# Reading minibinder edits against a DinB family protein

The target is a DinB family protein from Streptomyces.

Target sequence: MNESTQAGTPSATVTGMVDHVLALAATWTRWNGEPVHADGRVHTPHKAIRRVTDHLIDHLAEMEARLAGERPQPDHWHASTITTGADLAPFTPQDLDEARSRLTRLARVWAVRLDALTAEQLDDSPGEGWSFRELARHVQESVYYADAVGDLS

Starting binder: SGLDRVKRQLQALLASGKLDPYERGEAEILIEKVDANTGSSPERQAPVVRFTERWIAEAREFIKLAAAILQ

Modelled complex:
């Protein structure tokens, strides 16, 4: 049994998502430059990385604010769903290297924090928000952005 | 109850075919959260209802935005 894929743990959920995203991203230097259109969405390698990274950053900020006793900024509709010109650029080996560096470090910070929380802390449900256990599952759902681009090997 | 109402709204959104797979996953997690609070006190249920209502409102606004962009 692979220790990094331990079922049901919040940290394994986040690290497993990042591992999956990076496995797909390794194939994206083959991307032909044509955005994928699905479900009323536009998907590209750069957009997928940006959307996954944004979810990791925004929800890490939320989690850390709550743990510090601060009130996090409310979750609002985010312009990140809109495709930018940068999202349309080719995905180069340099882009892949940067994505690996950034996402691996973010996943580690998430894993260290989540592994340090008690079951009570993980399941404490805020008034209007996700528990930390739910938040890990929510962040895991961002894998869709990478799946939409898919395996291009 | 409020939880019953928002659960029916989530189920209707799932059935509509207008959610992408990411939003479908969120809606499913949210249904689990609603179910976990069935039978809780009104004080504990109310924040879950409000959170779910906000999520539903934002999902509906995004569906409208996506439709406009495709035109």
């Amino acid at each position: 049994m692979n220790e990094s894929t331990q079922a049901g743990t919040p940290s394994a959920t986040v690290t497993g998502m990042v591992d999956h995203v990076l496995a797909l991203a390794a194939t994206w230097t083959r991307w032909n430059g044509e955005p994928v259109h699905a479900d009323g969405r536009v998907h590209t390698p750069h957009k997928a990385i940006r959307r996954v990274t944004d979810h990791l950053i925004d929800h890490l900020a939320e989690m850390e604010a709550r743990l510090a006793g601060e009130r996090p900024q409310p979750d609002h509709w985010h312009a990140s769903t809109i495709t930018t010109g940068a999202d349309l650029a080719p995905f180069t080996p340099q882009d892949l290297d940067e994505a690996r560096s950034r996402l691996t470090r973010l996943a580690r910070v998430w894993a260290v924090r989540l592994d340090a929380l008690t079951a009570e802390q993980l399941d404490d449900s805020p008034g209007e928000g996700w528990s930390f256990r739910e938040l890990a599952r929510h962040v895991q759902e961002s894998v869709y952005y990478a799946d939409a681009v898919g395996d291009l090997s | 109850s409020g939880l019953d109402r928002v659960k029916r709204q989530l189920q209707a959104l799932l059935a509509s075919g207008k959610l992408d797979p990411y939003e479908r996953g969120e809606a499913e997690i949210l249904i689990e959260k609603v179910d976990a609070n069935t039978g809780s006190s009104p004080e504990r249920q109310a924040p879950v209802v409000r959170f779910t209502e906000r999520w539903i409102a934002e999902a509906r606004e995004f569906i409208k935005l996506a439709a406009a962009i495709l035109q």

All structures and effects described here are computed, so they are plausible predictions that no measurement has confirmed.

## F51I

The starting binder is our first baseline, and its F51 rests against target E128, G129 and W130. What does F51I do?

Predicted affinity is lower, so the baseline stays. The mutant cannot be placed reliably on the target, but isoleucine may cover this loop less well than a flat ring.

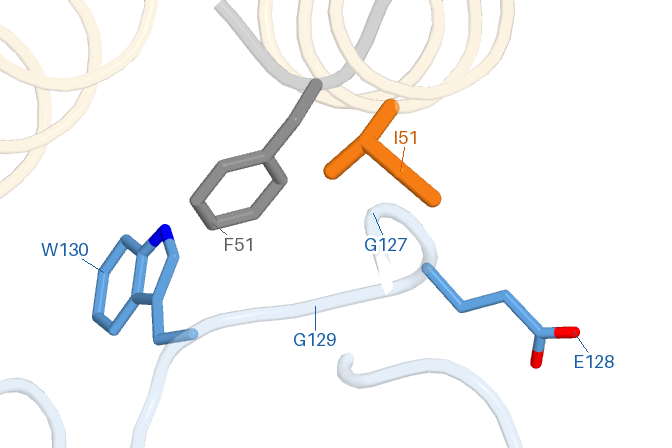
F51I beside target E128, G129 and W130, with the old side chain gray, the new one orange and target residues blue. In every panel, a dashed line is a polar contact in that particular model; a bond that most other predictions lack is treated as absent in the text.

## K33T

Binder K33 hydrogen-bonds to target S125 and the G129 backbone, and forms a salt bridge with E134. How does K33T fare?

Computed binding goes down, and lysine stays. The new contacts are uncertain, though threonine probably lacks the reach and charge these partners need.

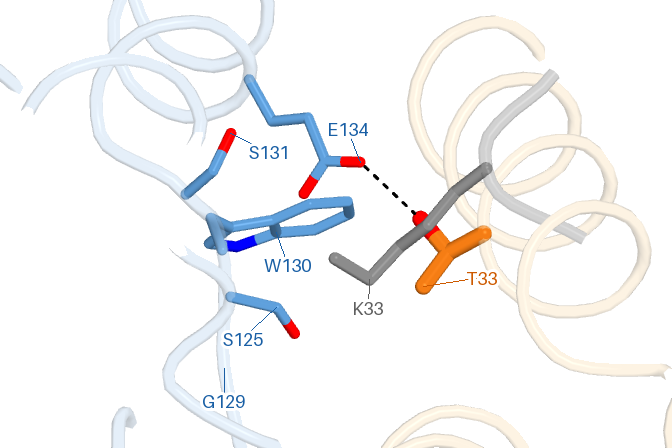
K33T near target S125, G129 and E134.

## E23D, E32R, V48E and F51L

Binder E23 and E32 pair with target R41 and R137 respectively. Binder V48 grazes target G127, and binder F51 covers the adjoining loop. What follows from E23D, E32R, V48E and F51L together?

The predicted effect is strongly negative, and the set is dropped. No dependable structure emerges. Placing arginine opposite target R137 may cause repulsion, but no single edit can be blamed.

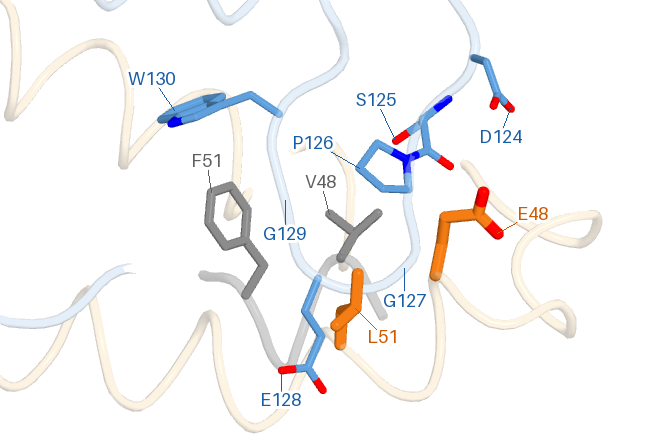
F51L and V48E near target G127 to W130, with the mutant laid onto the earlier design's pose.

## F62S

Binder F62, on helix 3, leans on target T81. What happens when F62S trades its ring for a small polar group?

Predicted affinity is much higher, and this mutant becomes the baseline. Binder S62 and E58 now meet target H78, and binder P47 gains contact with target E128. Removing bulk probably lets the helix settle closer.

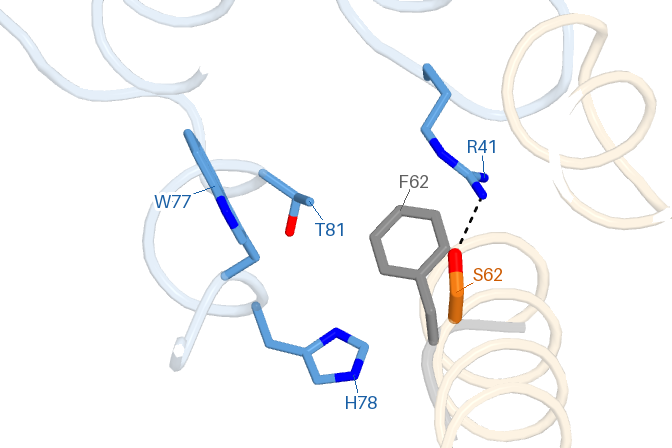
F62S near target W77, H78 and T81.

## K33N

In this baseline, binder K33 still hydrogen-bonds to target S125 and the G129 backbone. Can the amide introduced by K33N take over?

This edit is predicted to weaken binding greatly and is discarded. The mutant's placement is unresolved. Like threonine, asparagine is short and neutral, which suggests that polarity alone is insufficient here.

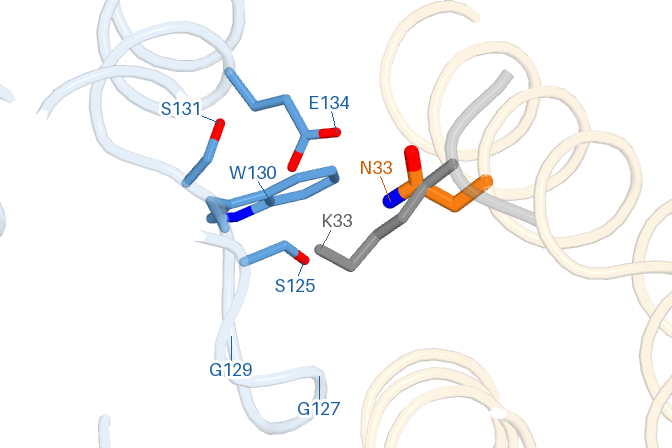
K33N near target S125, G129 and E134.

## S62W

Binder S62 lies against target H78. What comes of installing a large ring with S62W?

Computed binding falls, so serine remains. The tryptophan touches target W77 and T81 instead of H78. As with phenylalanine, its bulk may hold the helix in a less favorable position.

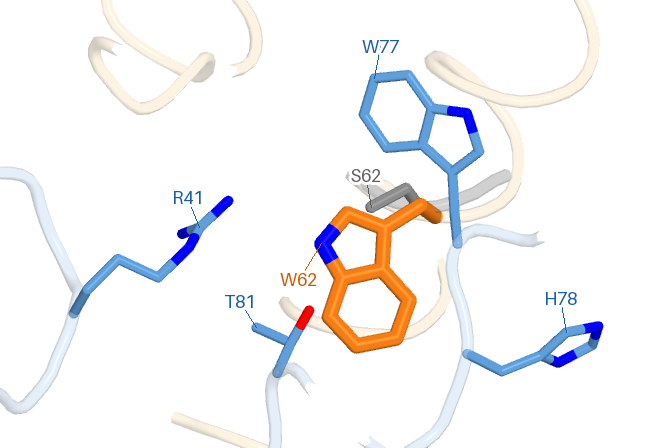
S62W near target W77, H78 and T81, with the old binder laid onto the new pose.

## F51L

Binder F51 still spans target E128, G129 and W130. How does F51L behave on its own?

It is expected to reduce affinity and is not kept. Leucine retains target E128 and G129 but loses W130. New hydrogen bonds, from binder D20 to target Y145 and binder R54 to the target E128 backbone, apparently cannot offset the lost aromatic contact.

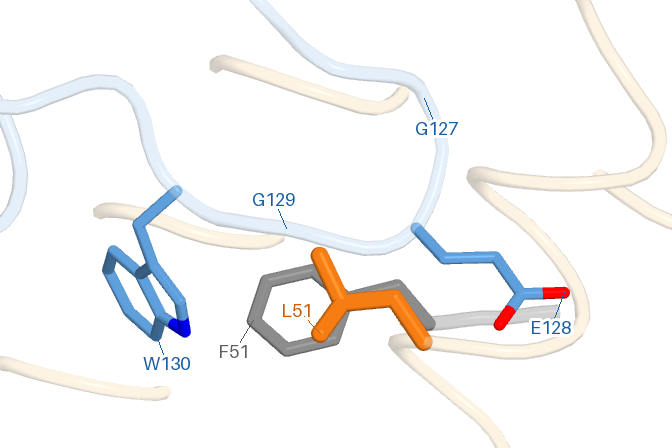
F51L beside target E128, G129 and W130.

## P47L, F51N, R54N and E58S

Binder P47 and F51 line the target's G127 to W130 loop. Binder R54 pairs with target E128, and binder E58 touches target H78. What do P47L, F51N, R54N and E58S do together?

Computed binding drops sharply, and the baseline holds. Leucine preserves the proline's contacts, but the other new side chains only skim the target, and the salt bridge from position 54 disappears. These losses probably add up.

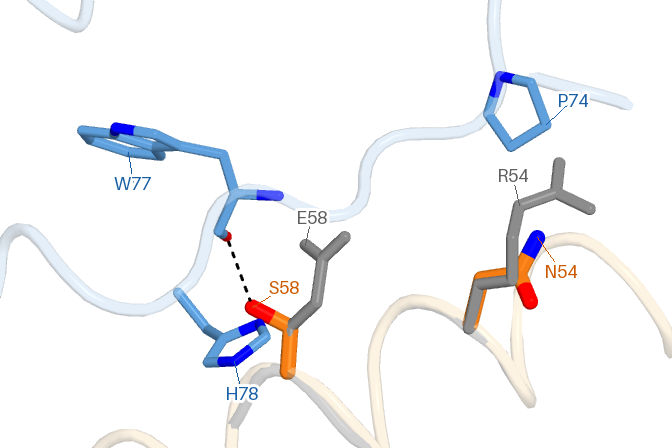
E58S and R54N near target P74, W77 and H78, with the old binder laid onto the new pose.

## A66M

Binder A66 sits against target R41. How does lengthening it with A66M affect the design?

The predicted effect is negative, so alanine stays. Methionine touches the same arginine and finds no new partner. The contacts alone do not explain the decline.

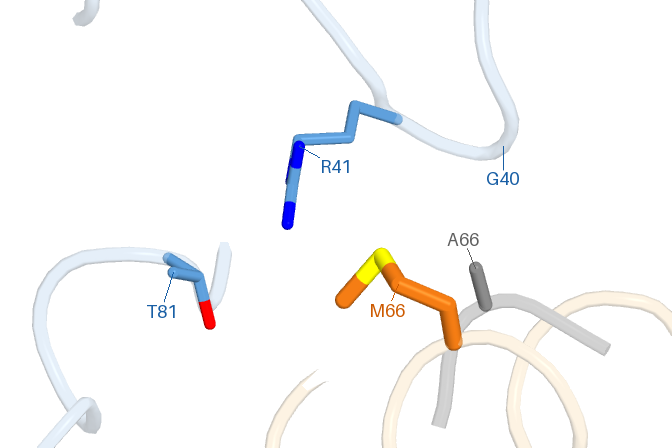
A66M near target G40, R41 and T81.

## R50K

Binder R50 forms a salt bridge with target E128. Does R50K make a difference?

Predicted affinity is about the same, and the baseline keeps arginine. Lysine lies against target E128 and preserves the bridge, suggesting that charge matters more than shape here.

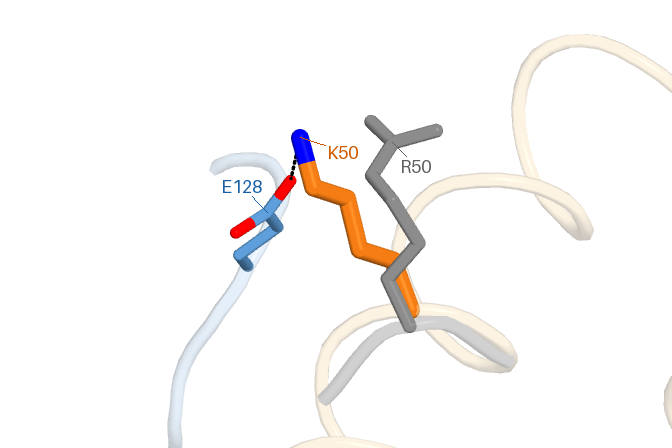
R50K beside target E128.

## A66Y

Binder A66 meets target R41 with just a methyl group. What does A66Y bring?

It is predicted to weaken binding and is set aside. Tyrosine touches and hydrogen-bonds to target R41 and also reaches T81, so the contacts offer no clear cause. Taken with methionine, the result suggests that bulk carries a cost here.

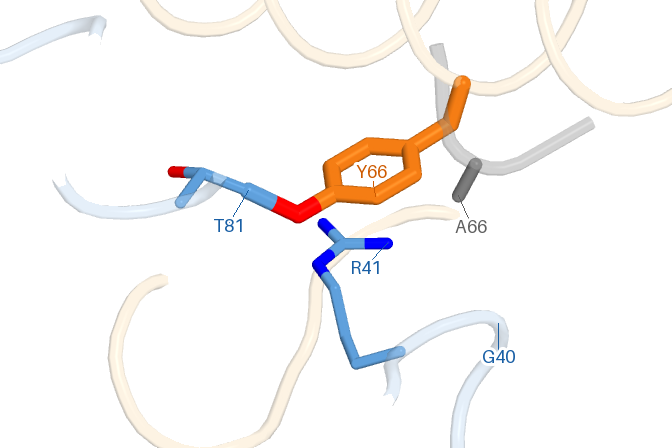
A66Y near target G40, R41 and T81.

## Y22L, P47N, F51V and S62E

Binder Y22 hydrogen-bonds to target H55 and nestles among H138, E141, S142, Y144 and Y145. Binder P47 and F51 line the loop around target E128, while binder S62 meets target H78. How do Y22L, P47N, F51V and S62E fare?

Predicted affinity is far lower, and none is retained. There is no trustworthy bound structure to inspect, but removing aromatic rings from separate patches is a plausible cause.

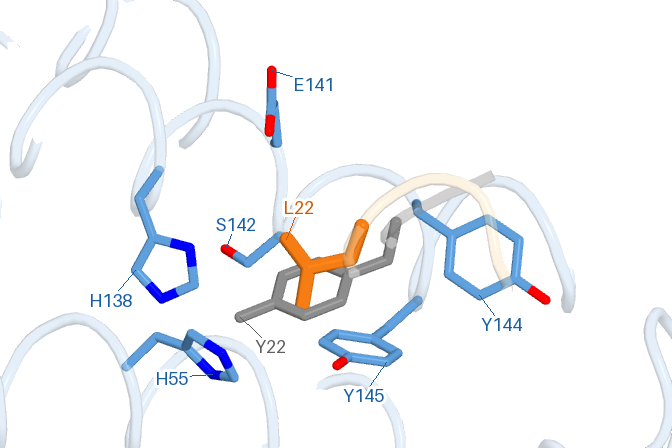
Y22L among target H55, H138, Y144 and Y145.

## E23W

Binder E23 makes a salt bridge with target R41. What if E23W offers that arginine a ring instead?

Computed binding goes down steeply, so glutamate stays. The complex cannot be modelled with confidence. Tryptophan gives up the charge pairing and may also be too large for the site.

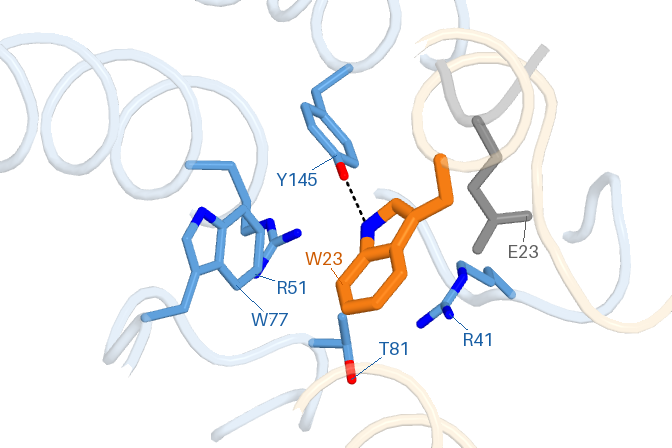
E23W near target R41, W77 and Y145.

## P47V, R54P, E58D and L65Q

Binder P47 touches target G127 and E128, binder R54 pairs with target E128, and binder E58 meets target H78. Binder L65 has no lasting partner. What is the net effect of P47V, R54P, E58D and L65Q?

The set is expected to reduce affinity and is dropped. Valine keeps the old contacts, aspartate touches target H76 to H78 and hydrogen-bonds to H78, and glutamine reaches target I82. Binder R44 also gains a hydrogen bond to the target S125 backbone. However, binder P54 loses the salt bridge and may distort its helix, perhaps outweighing those gains.

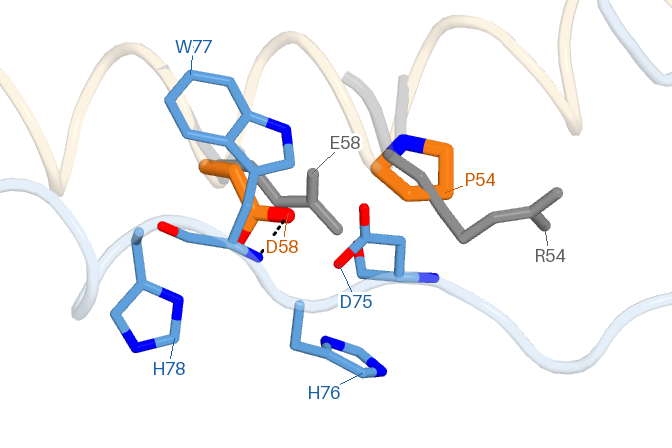
E58D and R54P near target D75 to H78, with the old binder laid onto the new pose.

## I69E

Binder I69, near the end of helix 3, makes no consistent target contact. What does adding a charge through I69E do?

It is predicted to strengthen binding greatly and joins F62S in the baseline. Glutamate touches target V42 and T83, hydrogen-bonding to both the side chain and backbone of T83. These bonds, which isoleucine's side chain cannot make, likely anchor the helix end.

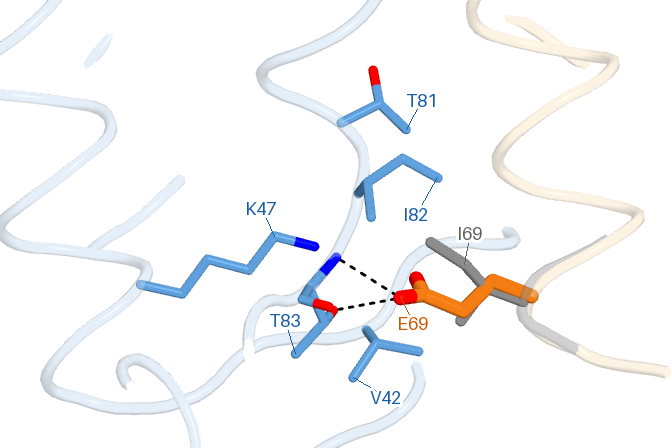
I69E near target V42 and T83, with the old binder laid onto the new pose.

## L19R, D20V, P47W and R54Y

Binder L19 brushes target R41, while binder D20 pairs with that arginine and touches target Y144. Binder P47 meets target G127 and E128, and binder R54 touches target P74 and pairs with E128. Where do L19R, D20V, P47W and R54Y lead?

The predicted effect is strongly negative, leaving the baseline unchanged. The new arginine finds no stable partner, valine touches target D39, R41 and Y144, and tryptophan keeps the proline's contacts. Tyrosine retains target P74 and hydrogen-bonds to the D75 backbone. Other contacts come and go, but the salt bridges lost from binder positions 20 and 54 are a likely cost.

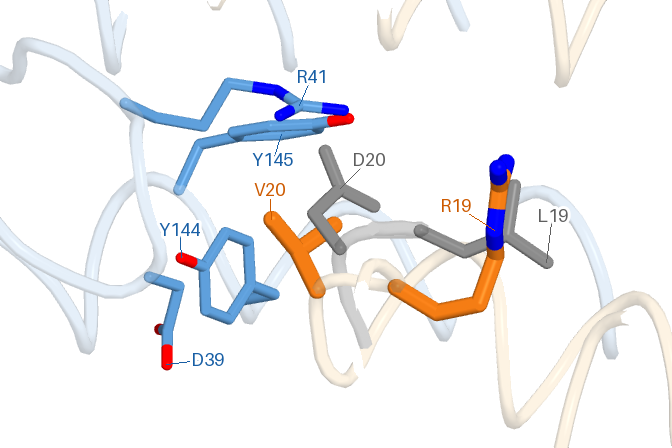
D20V and L19R near target D39, R41 and Y144.

## P21G, Y22F, E26T and I29M

Binder P21 touches target D39 and Y144, and binder Y22 hydrogen-bonds to target H55 within its pocket. Binder E26 meets target H138, and binder I29 contacts target W130, E134, R137 and H138. What do P21G, Y22F, E26T and I29M produce?

Computed binding goes up, and all four edits enter the baseline. Glycine makes only faint contact, phenylalanine fills the pocket without the hydrogen bond and adds target Y144, threonine hydrogen-bonds to target H138, and methionine keeps isoleucine's partners.

Binder R24 and E32 gain salt bridges to target D39 and R137 respectively, while binder K33 and E69 lose their respective contacts with target P126 and V42. Helix 2 may sit better overall, though no edit can be credited separately.

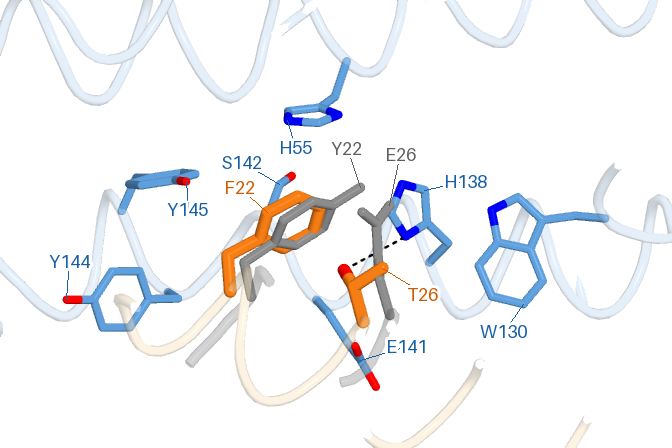
Y22F and E26T near target H55, H138, Y144 and Y145.

## The resulting binder

The best design in the series carries P21G, Y22F, E26T, I29M, F62S and I69E. Its predicted affinity is far higher than the starting binder's, and its interface is modelled with confidence.

Final sequence: SGLDRVKRQLQALLASGKLDGFERGTAEMLIEKVDANTGSSPERQAPVVRFTERWIAEARESIKLAAAELQ

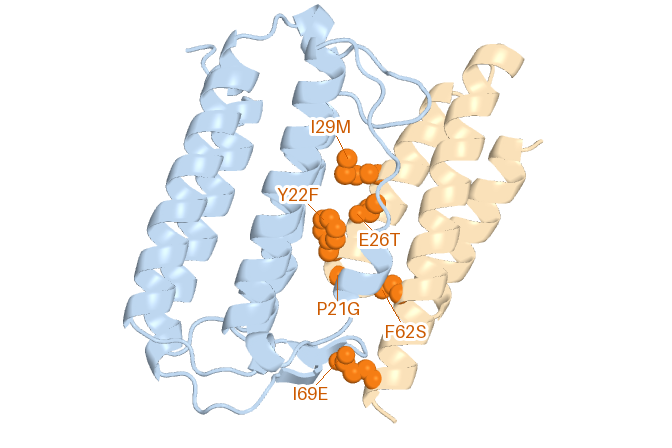
The whole final complex, with the target pale blue, the binder pale orange and side chains that differ from the start as orange spheres.

## What this target wants from a binder

The predictions favor aromatic rings at binder position 22, in the pocket around target H55, H138 and Y145, and at binder position 51, against target W130. The hydroxyl at 22 appears dispensable, at least alongside its accompanying edits. Nearby, binder T26 hydrogen-bonds to target H138, and hydrophobic binder M29 and L30 cover target W130.

Around this core, they favor complementary charges. Binder D20 and E23 face target R41, binder E32 faces target R137, and binder R50 and R54 face target E128, with lysine serving about equally at 50. Binder K33 supplies a long, positive side chain for target S125, G129 and E134.

Along helix 3, the preferred pattern is small residues at binder positions 62 and 66, with a glutamate at 69 to hydrogen-bond to target T83. The predictions argue against bulk at 62 or 66, even when it adds contacts. They also disfavor aliphatic replacements at 51, short neutral residues at 33 and tryptophan in place of the acid at 23.